# Substitutions in a nanobody against a molybdopterin synthase subunit

The target is the molybdopterin synthase sulfur carrier subunit from Acetobacter.

Target sequence: MSADVTVLYFAALRERMGRSRDILTLSENTRTVGALLMERRKVDPTLDAALSGPGTLRVAVNRQLSDLSAPVQAGDEVAVFPPMTGG

Starting nanobody, numbered sequentially along the chain: EVQLVESGGGLVQPGGSLRLSCAASGFTLSDNVLIGWVRRAPGKGEELVAYIWSGSGPTDYADSVKGRFTISADISKNTAYLQMNSLRVEDTAVYYCAKGPSADDDVDEHWGQGTLVTVSS

Predicted structure:
């Protein structure tokens, strides 16, 4: 049984991604939001481009505003928002 | 079925104020959903200007509107609001209310039809 996290994209990120979500598999080395996203960015150039640029990336874990150091567990929902600086 | 209906847009002079409303149906704001206000100016991409987690309450704002705009939600009316003060010509845009995706829903965002805000002398 794989340990999966649902990553959801909102607004401009959804448009840039061309999809509303990804199902990402946790590993021993991807226990935080930041680590999980960083590992996927290495193999997904669309995600890498969408998360690049100016501004602070904002995230929510299970509908609670958080940051990239937040822990993630199997079954968690991680929402990723566009940067709030500039368009 | 999820629906969002924006209202409250119009023509206003610089320095003026408007209050936008976003009436929700097909879901309830008591379920702690993400509601955002997104604007699109002519010839520009979209900008997320404010959001709120309707149940728990956290909010955030784009730097361009911080201190001037206030997002809120009224659970009893199932309606979110954007109070826009000290409006500037640069705030001219079509403003959309959007419900964010969740793992429990069909994962698409839901958007209203938009309401036009024009800030001009």
């Amino acid at each position: 049984m794989s340990a999966d996290v649902t990553v959801l994209y909102f607004a401009a990120l959804r448009e840039r991604m061309g999809r509303s979500r990804d199902i990402l598999t946790l590993s021993e080395n991807t226990r935080t939001v930041g680590a999980l996203l960083m590992e996927r960015r290495k193999v997904d150039p669309t995600l890498d481009a969408a998360l690049s640029g100016p501004g602070t990336l904002r995230v929510a874990v299970n509908r609670q505003l958080s940051d990239l150091s937040a822990p993630v567990q199997a079954g968690d929902e991680v929402a990723v928002f566009p940067p709030m600086t500039g368009g | 079925e999820v629906q969002l209906v924006e209202s409250g847009g119009g023509l206003v002079q610089p320095g003026g104020s408007l209050r936008l409303s976003c009436a929700a149906s097909g879901f309830t704001l008591s379920d702690n959903v993400l509601i955002g206000w997104v604007r699109r100016a002519p010839g520009k991409g979209e900008e997320l200007v404010a959001y709120i987690w309707s149940g728990s309450g956290p909010t955030d704002y784009a730097d361009s509107v911080k201190g001037r705009f206030t997002i809120s939600a009224d659970i009893s009316k199932n309606t979110a609001y954007l109070q826009m003060n000290s409006l500037r010509v640069e705030d001219t845009a079509v403003y959309y209310c959007a419900k964010g995706p969740s793992a429990d829903d069909d994962v698409d965002e839901h958007w209203g039809q938009g309401t036009l805000v024009t800030v001009s002398s």

Every structure and binding effect here is computed rather than measured.

1. Say we put S102F into the binder's CDR3, where Ser102 hydrogen-bonds to the target's Arg63. Gain, loss, or no real change? A predicted loss, so the starting sequence remains our template, the best design so far. The variant cannot be placed reliably on the target, but a phenyl ring cannot make serine's hydrogen bond and may be too bulky here.

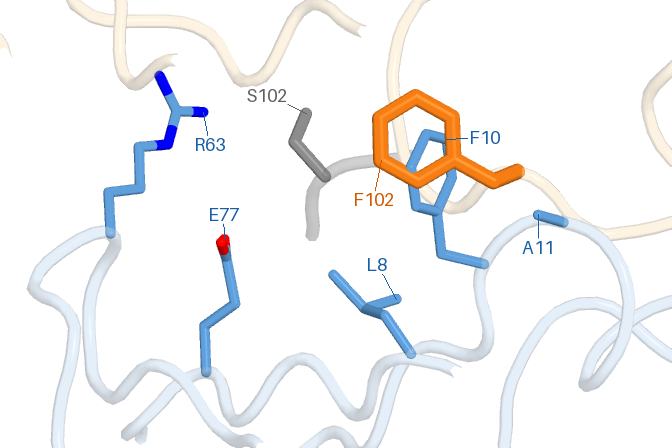
S102F laid onto the template's pose near target Arg63 and Glu77, with the old side chain gray, the new one orange and target residues blue. In every panel, a dashed line is a polar contact in that particular model; only those that persist from model to model count as bonds in the text.

2. Leu34 in CDR1 rests against the target's Phe10 and Phe81. Would L34F make the nanobody bind any differently? No, predicted binding is essentially the same, and the template keeps leucine. The new ring's contacts are uncertain, so they cannot explain why.

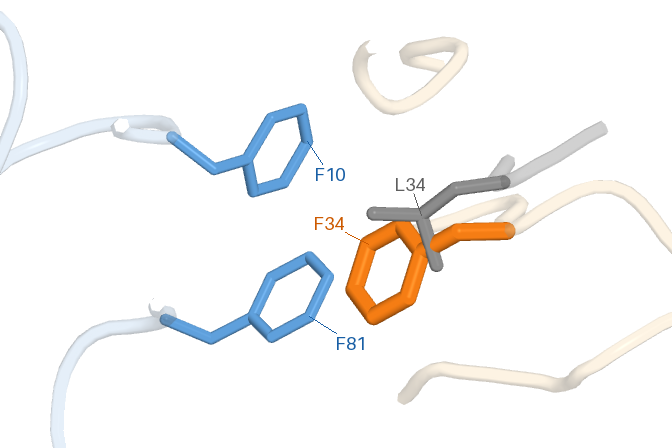
L34F beside target Phe10 and Phe81.

3. Tyr51 in CDR2 lies against the target's Phe81 and Met84. Does Y51R loosen the binder's hold? Yes, the predicted hold is reduced. No dependable structure emerges, but a charged arginine is probably a poor replacement for an aromatic ring on this greasy patch.

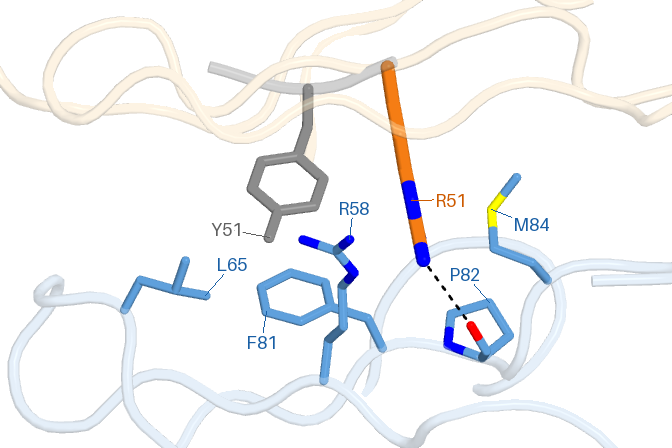
Y51R with target Arg58, Leu65, Phe81 and Met84.

4. Gly100 in CDR3 only grazes the target's Phe10. Is G100E predicted to strengthen or weaken binding? To weaken it. The model offers no trustworthy placement, though glutamate plausibly brings unwelcome bulk and charge next to a hydrophobic ring.

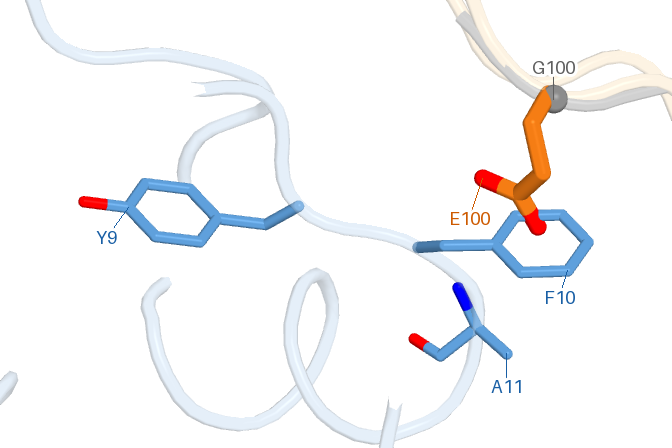
G100E laid onto the template's pose beside target Tyr9, Phe10 and Ala11.

5. Ala103 in CDR3 touches the target's Thr6 and Glu77, and its backbone hydrogen-bonds to Glu77. How does binding shift, if at all, with A103K? The prediction shifts upward, and this design becomes the template. Lysine keeps those contacts. Nearby, binder Pro101 meets target Ser20, and the target's Arg21 trades its contact with binder Val107 for a hydrogen bond to the Ser102 backbone. A positive charge may suit the surroundings of Glu77, although no salt bridge appears.

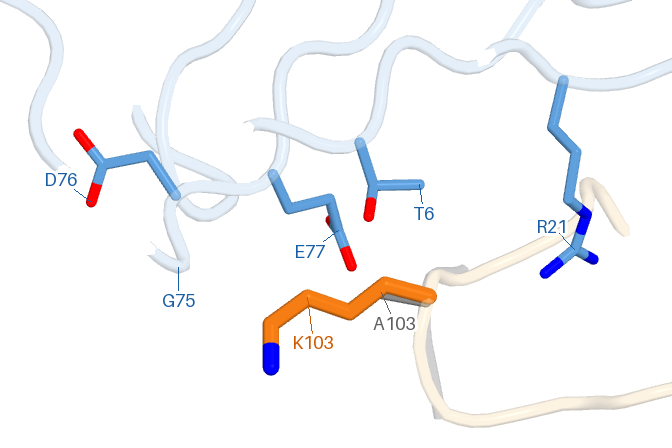
A103K among target Thr6, Arg21, Gly75, Asp76 and Glu77.

6. Say we introduce N32Y in CDR1, where the backbone of Asn32 hydrogen-bonds to the target's Arg63. Gain, loss, or no real change? A large predicted loss. The complex has no convincing arrangement. Tyrosine could in principle make the same backbone bond, so the trouble may be a ring that crowds the site or reshapes the loop.

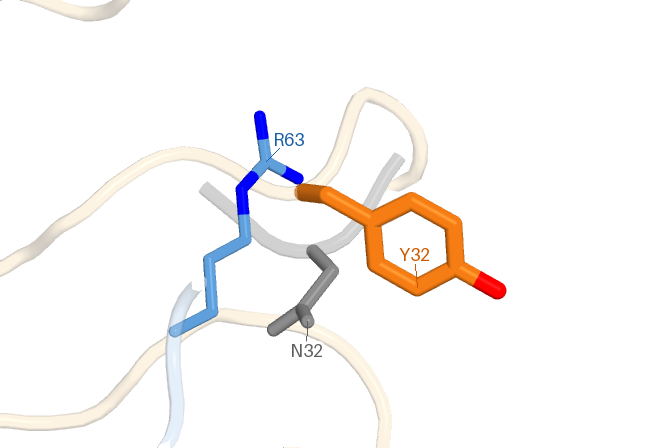
N32Y next to target Arg63.

7. Would G100Y, replacing the binder glycine that brushes the target's Phe10, change binding relative to the template? Yes, it is expected to bind more weakly. Tyr100 does settle against Phe10, but the binder's Leu48 and Ala98 lose that ring, and its Pro101 loses target Leu8. Since glutamate also hurts here, the likely lesson is that there is little room for a side chain.

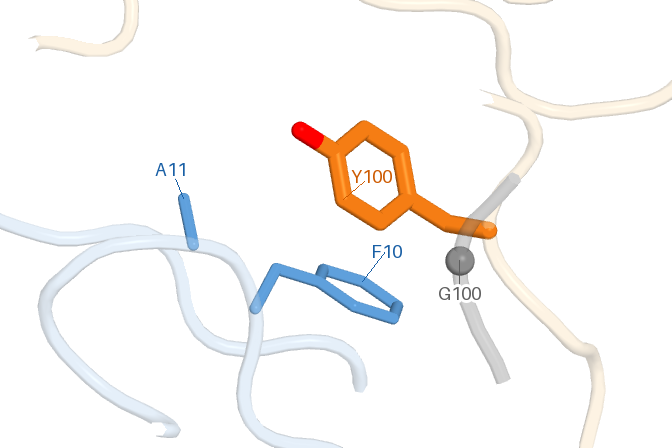
G100Y beside target Phe10 and Ala11.

8. Trp53 in CDR2 contacts the target's Ala60, Arg63, Ala79 and Phe81. Does W53F reduce the binder's hold? No, the modelled hold becomes firmer, and the substitution joins A103K in the template. Phe53 gives up Ala79 but keeps the others, while binder Asp104 gains a salt bridge to target Arg63. The smaller ring may give that arginine room to reach its new partner.

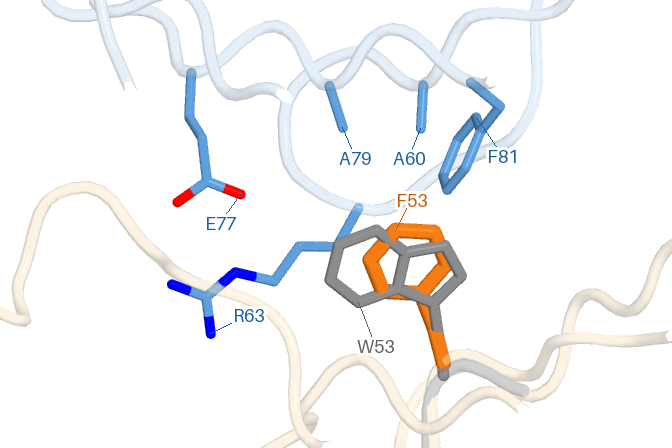
W53F with target Ala60, Arg63, Ala79 and Phe81.

9. The binder's Ser102 now bonds through its backbone to the target's Arg21. Is S102D predicted to strengthen or weaken binding? To weaken it. Asp102 keeps that bond and forms a salt bridge while pressing against target Arg63, but it also sits near the target's negatively charged Glu77. Meanwhile, binder Asp104 and Ser56 lose their bonds to Arg63. The new bridge seems to displace existing interactions while adding repulsion.

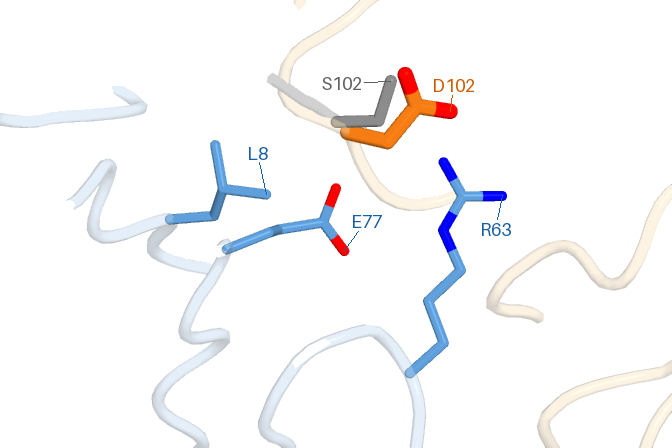
S102D near target Leu8, Arg63 and Glu77.

10. Binder Tyr51 lies on the target's Leu65, Phe81 and Met84, and binder Pro101 on its Leu8 and Ser20. How does binding shift, if at all, with Y51W/P101Q? It is predicted to shift upward, and both substitutions enter the template. Trp51 keeps tyrosine's partners, while Gln101 retains Leu8, leaves Ser20 and hydrogen-bonds to target Arg21. Elsewhere, binder Leu48 reaches Phe81, binder Pro58 leaves Leu65, and the salt bridge to target Arg14 passes from Glu109 to Asp108 in CDR3. The new hydrogen bond may help, but this design alone cannot separate the two substitutions.

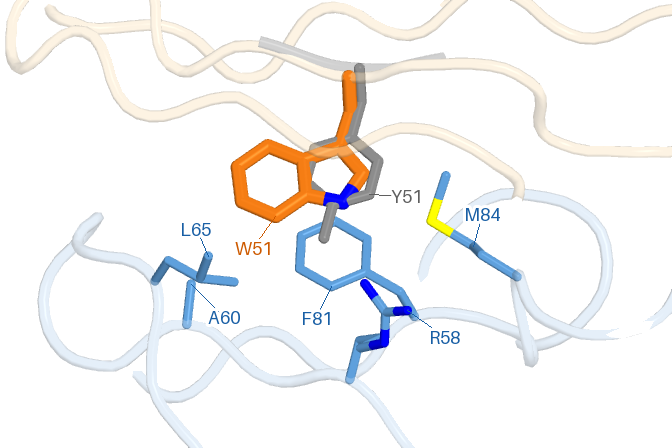
Y51W with target Leu65, Phe81 and Met84.

11. Say we make N32F, where the binder's Asn32 both leans on the target's Arg63 and bonds to it through the backbone. Gain, loss, or no real change? A large computed loss, with no reliable picture of the contacts. Phenylalanine fares like tyrosine, which points to the ring's bulk or the missing asparagine rather than to tyrosine's hydroxyl.

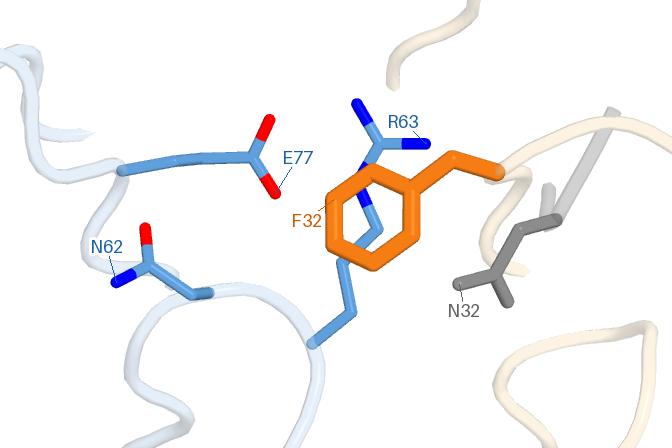
N32F laid onto the template's pose near target Asn62, Arg63 and Glu77.

12. Binder Trp51 covers the target's Leu65, Phe81 and Met84. Would reverting it with W51Y make any difference? Essentially none is predicted, and the template keeps tryptophan. Tyrosine touches the same residues, while binder Pro58 regains Leu65 and binder Asp60 loses Met84. Either aromatic seems to serve, which suggests that P101Q supplies most of the gain in design 10.

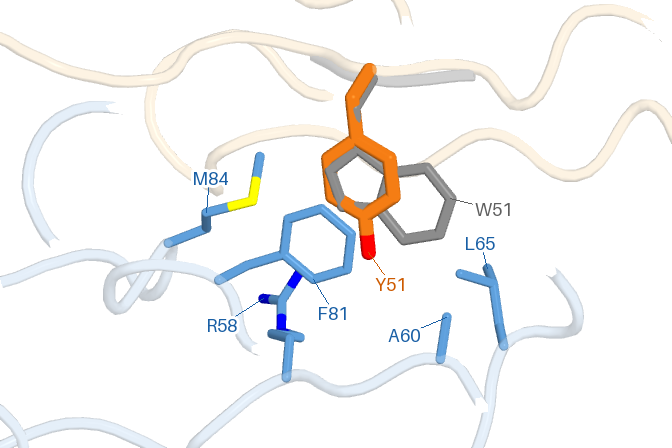
W51Y with target Leu65, Phe81 and Met84.

13. Pro58 in CDR2 sits against the target's Gln64. Does P58S loosen the binder's hold? No, the predicted hold tightens, and this design becomes the template. Ser58 keeps Gln64 and adds a hydrogen bond to the backbone of target Leu65, while binder Asp60 exchanges its contact with target Met84 for one with Leu65. Serine probably helps by offering this strand a hydrogen-bonding group that proline lacks.

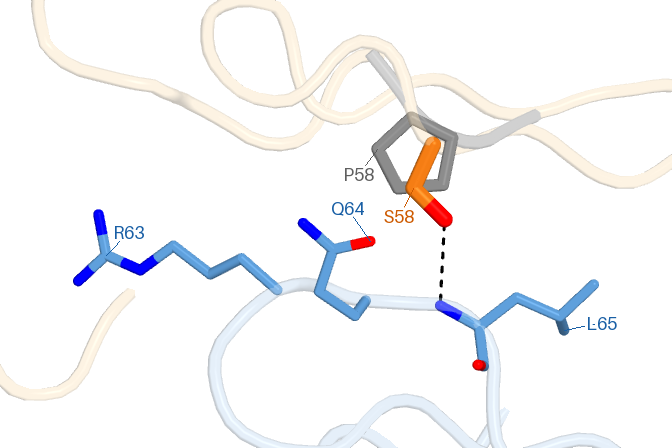
P58S along target Arg63, Gln64 and Leu65.

14. In CDR3, Ala98 and Glu109 both touch the target's Phe10, and Glu109 also contacts its Arg14 and hydrogen-bonds to its Ala11 backbone. Is A98W/E109Y predicted to strengthen or weaken binding? To weaken it greatly. The bound arrangement is unresolved. Two large rings may crowd Phe10, and glutamate's hydrogen bond is probably lost, but neither substitution can be blamed individually.

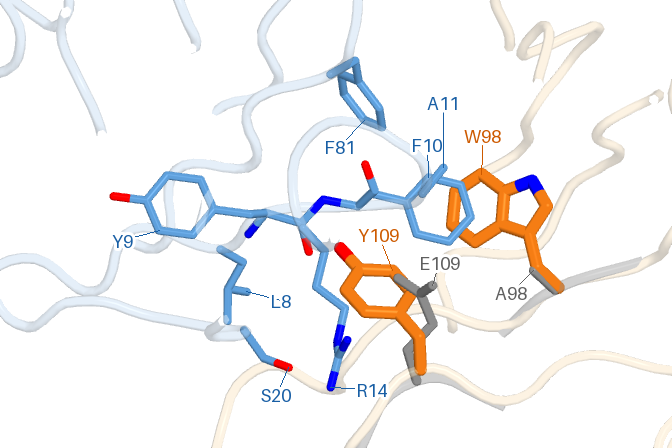
A98W/E109Y laid onto the template's pose around target Phe10, Ala11 and Arg14.

15. Binder Asn32 still has its contact and backbone bond with the target's Arg63. How does binding shift, if at all, with N32Y on the current template? The prediction shifts sharply downward, again without a credible complex. The substitutions adopted since design 6 have apparently not made this position any more hospitable to a ring.

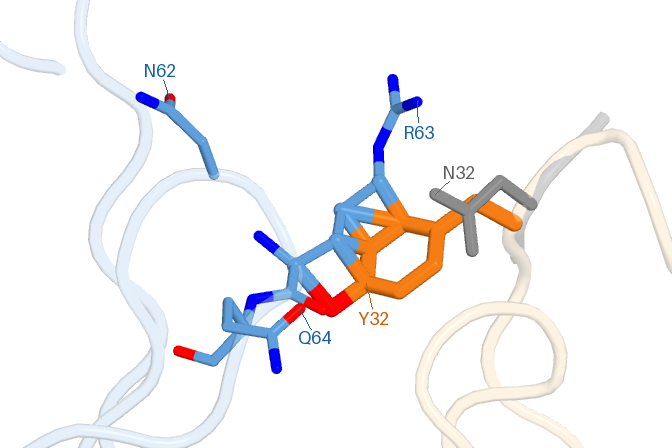
N32Y beside target Asn62, Arg63 and Gln64.

16. Say we put S102F into the current template, where the Ser102 backbone bonds to the target's Arg21. Gain, loss, or no real change? A large predicted loss, and the new contacts cannot be assigned. With aspartate also unfavorable, this position seems to prefer something small, polar and uncharged.

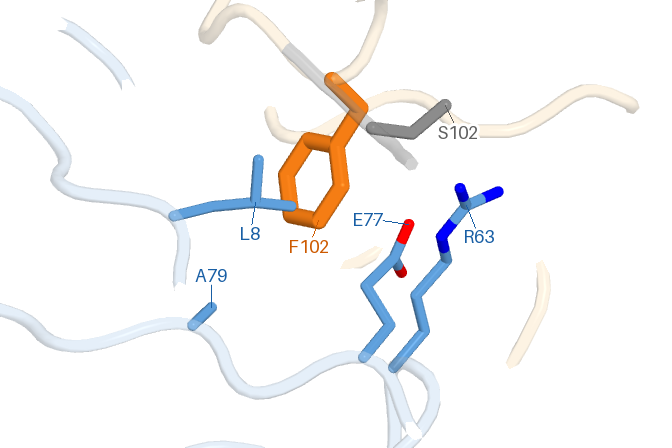
S102F among target Leu8, Arg63, Glu77 and Ala79.

The best overall is design 13, which carries Y51W/W53F/P58S/P101Q/A103K. It has a confidently modelled interface and is predicted to bind far better than the starting nanobody.

Final sequence: EVQLVESGGGLVQPGGSLRLSCAASGFTLSDNVLIGWVRRAPGKGEELVAWIFSGSGSTDYADSVKGRFTISADISKNTAYLQMNSLRVEDTAVYYCAKGQSKDDDVDEHWGQGTLVTVSS

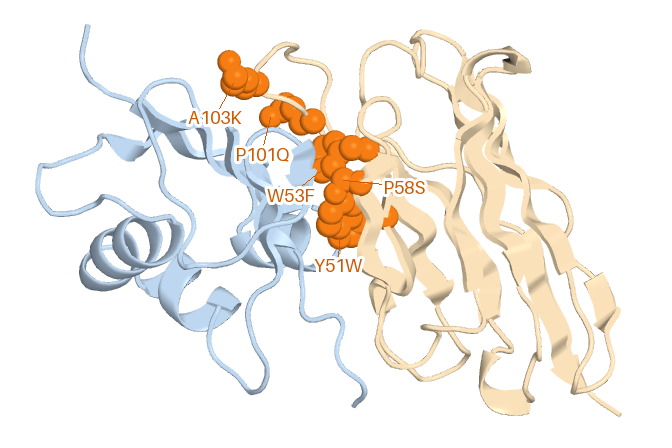
The whole final complex, with the target pale blue, the binder pale orange and the side chains that differ from the start as orange spheres.

So what does this target want from a binder? The predictions favor hydrophobic cover for its Phe10, Leu65, Phe81 and Met84, supplied by the binder's Leu34, Leu48, Trp51 and Ala98. Position 51 accepts tyrosine or tryptophan, while position 53, against target Ala60 and Arg63, does better with phenylalanine than with tryptophan.

Around that core, the predictions favor polar binder residues: Ser58 for the target's Leu65 backbone, Gln101 for its Arg21, and Lys103 beside its Glu77. Asn32 and Ser102 outperform every replacement tried. In the final model, the target's Arg14 pairs with binder Asp108, its Arg58 with Asp60 and Asp63, and its Arg63 with Asp104, although no design tests these aspartates directly.

The changes to avoid in the binder, by these predictions, are aromatic rings at 32 and 102, aspartate at 102, arginine at 51, large side chains in place of Gly100, and the A98W/E109Y pair. Judge any new contact together with the ones it displaces.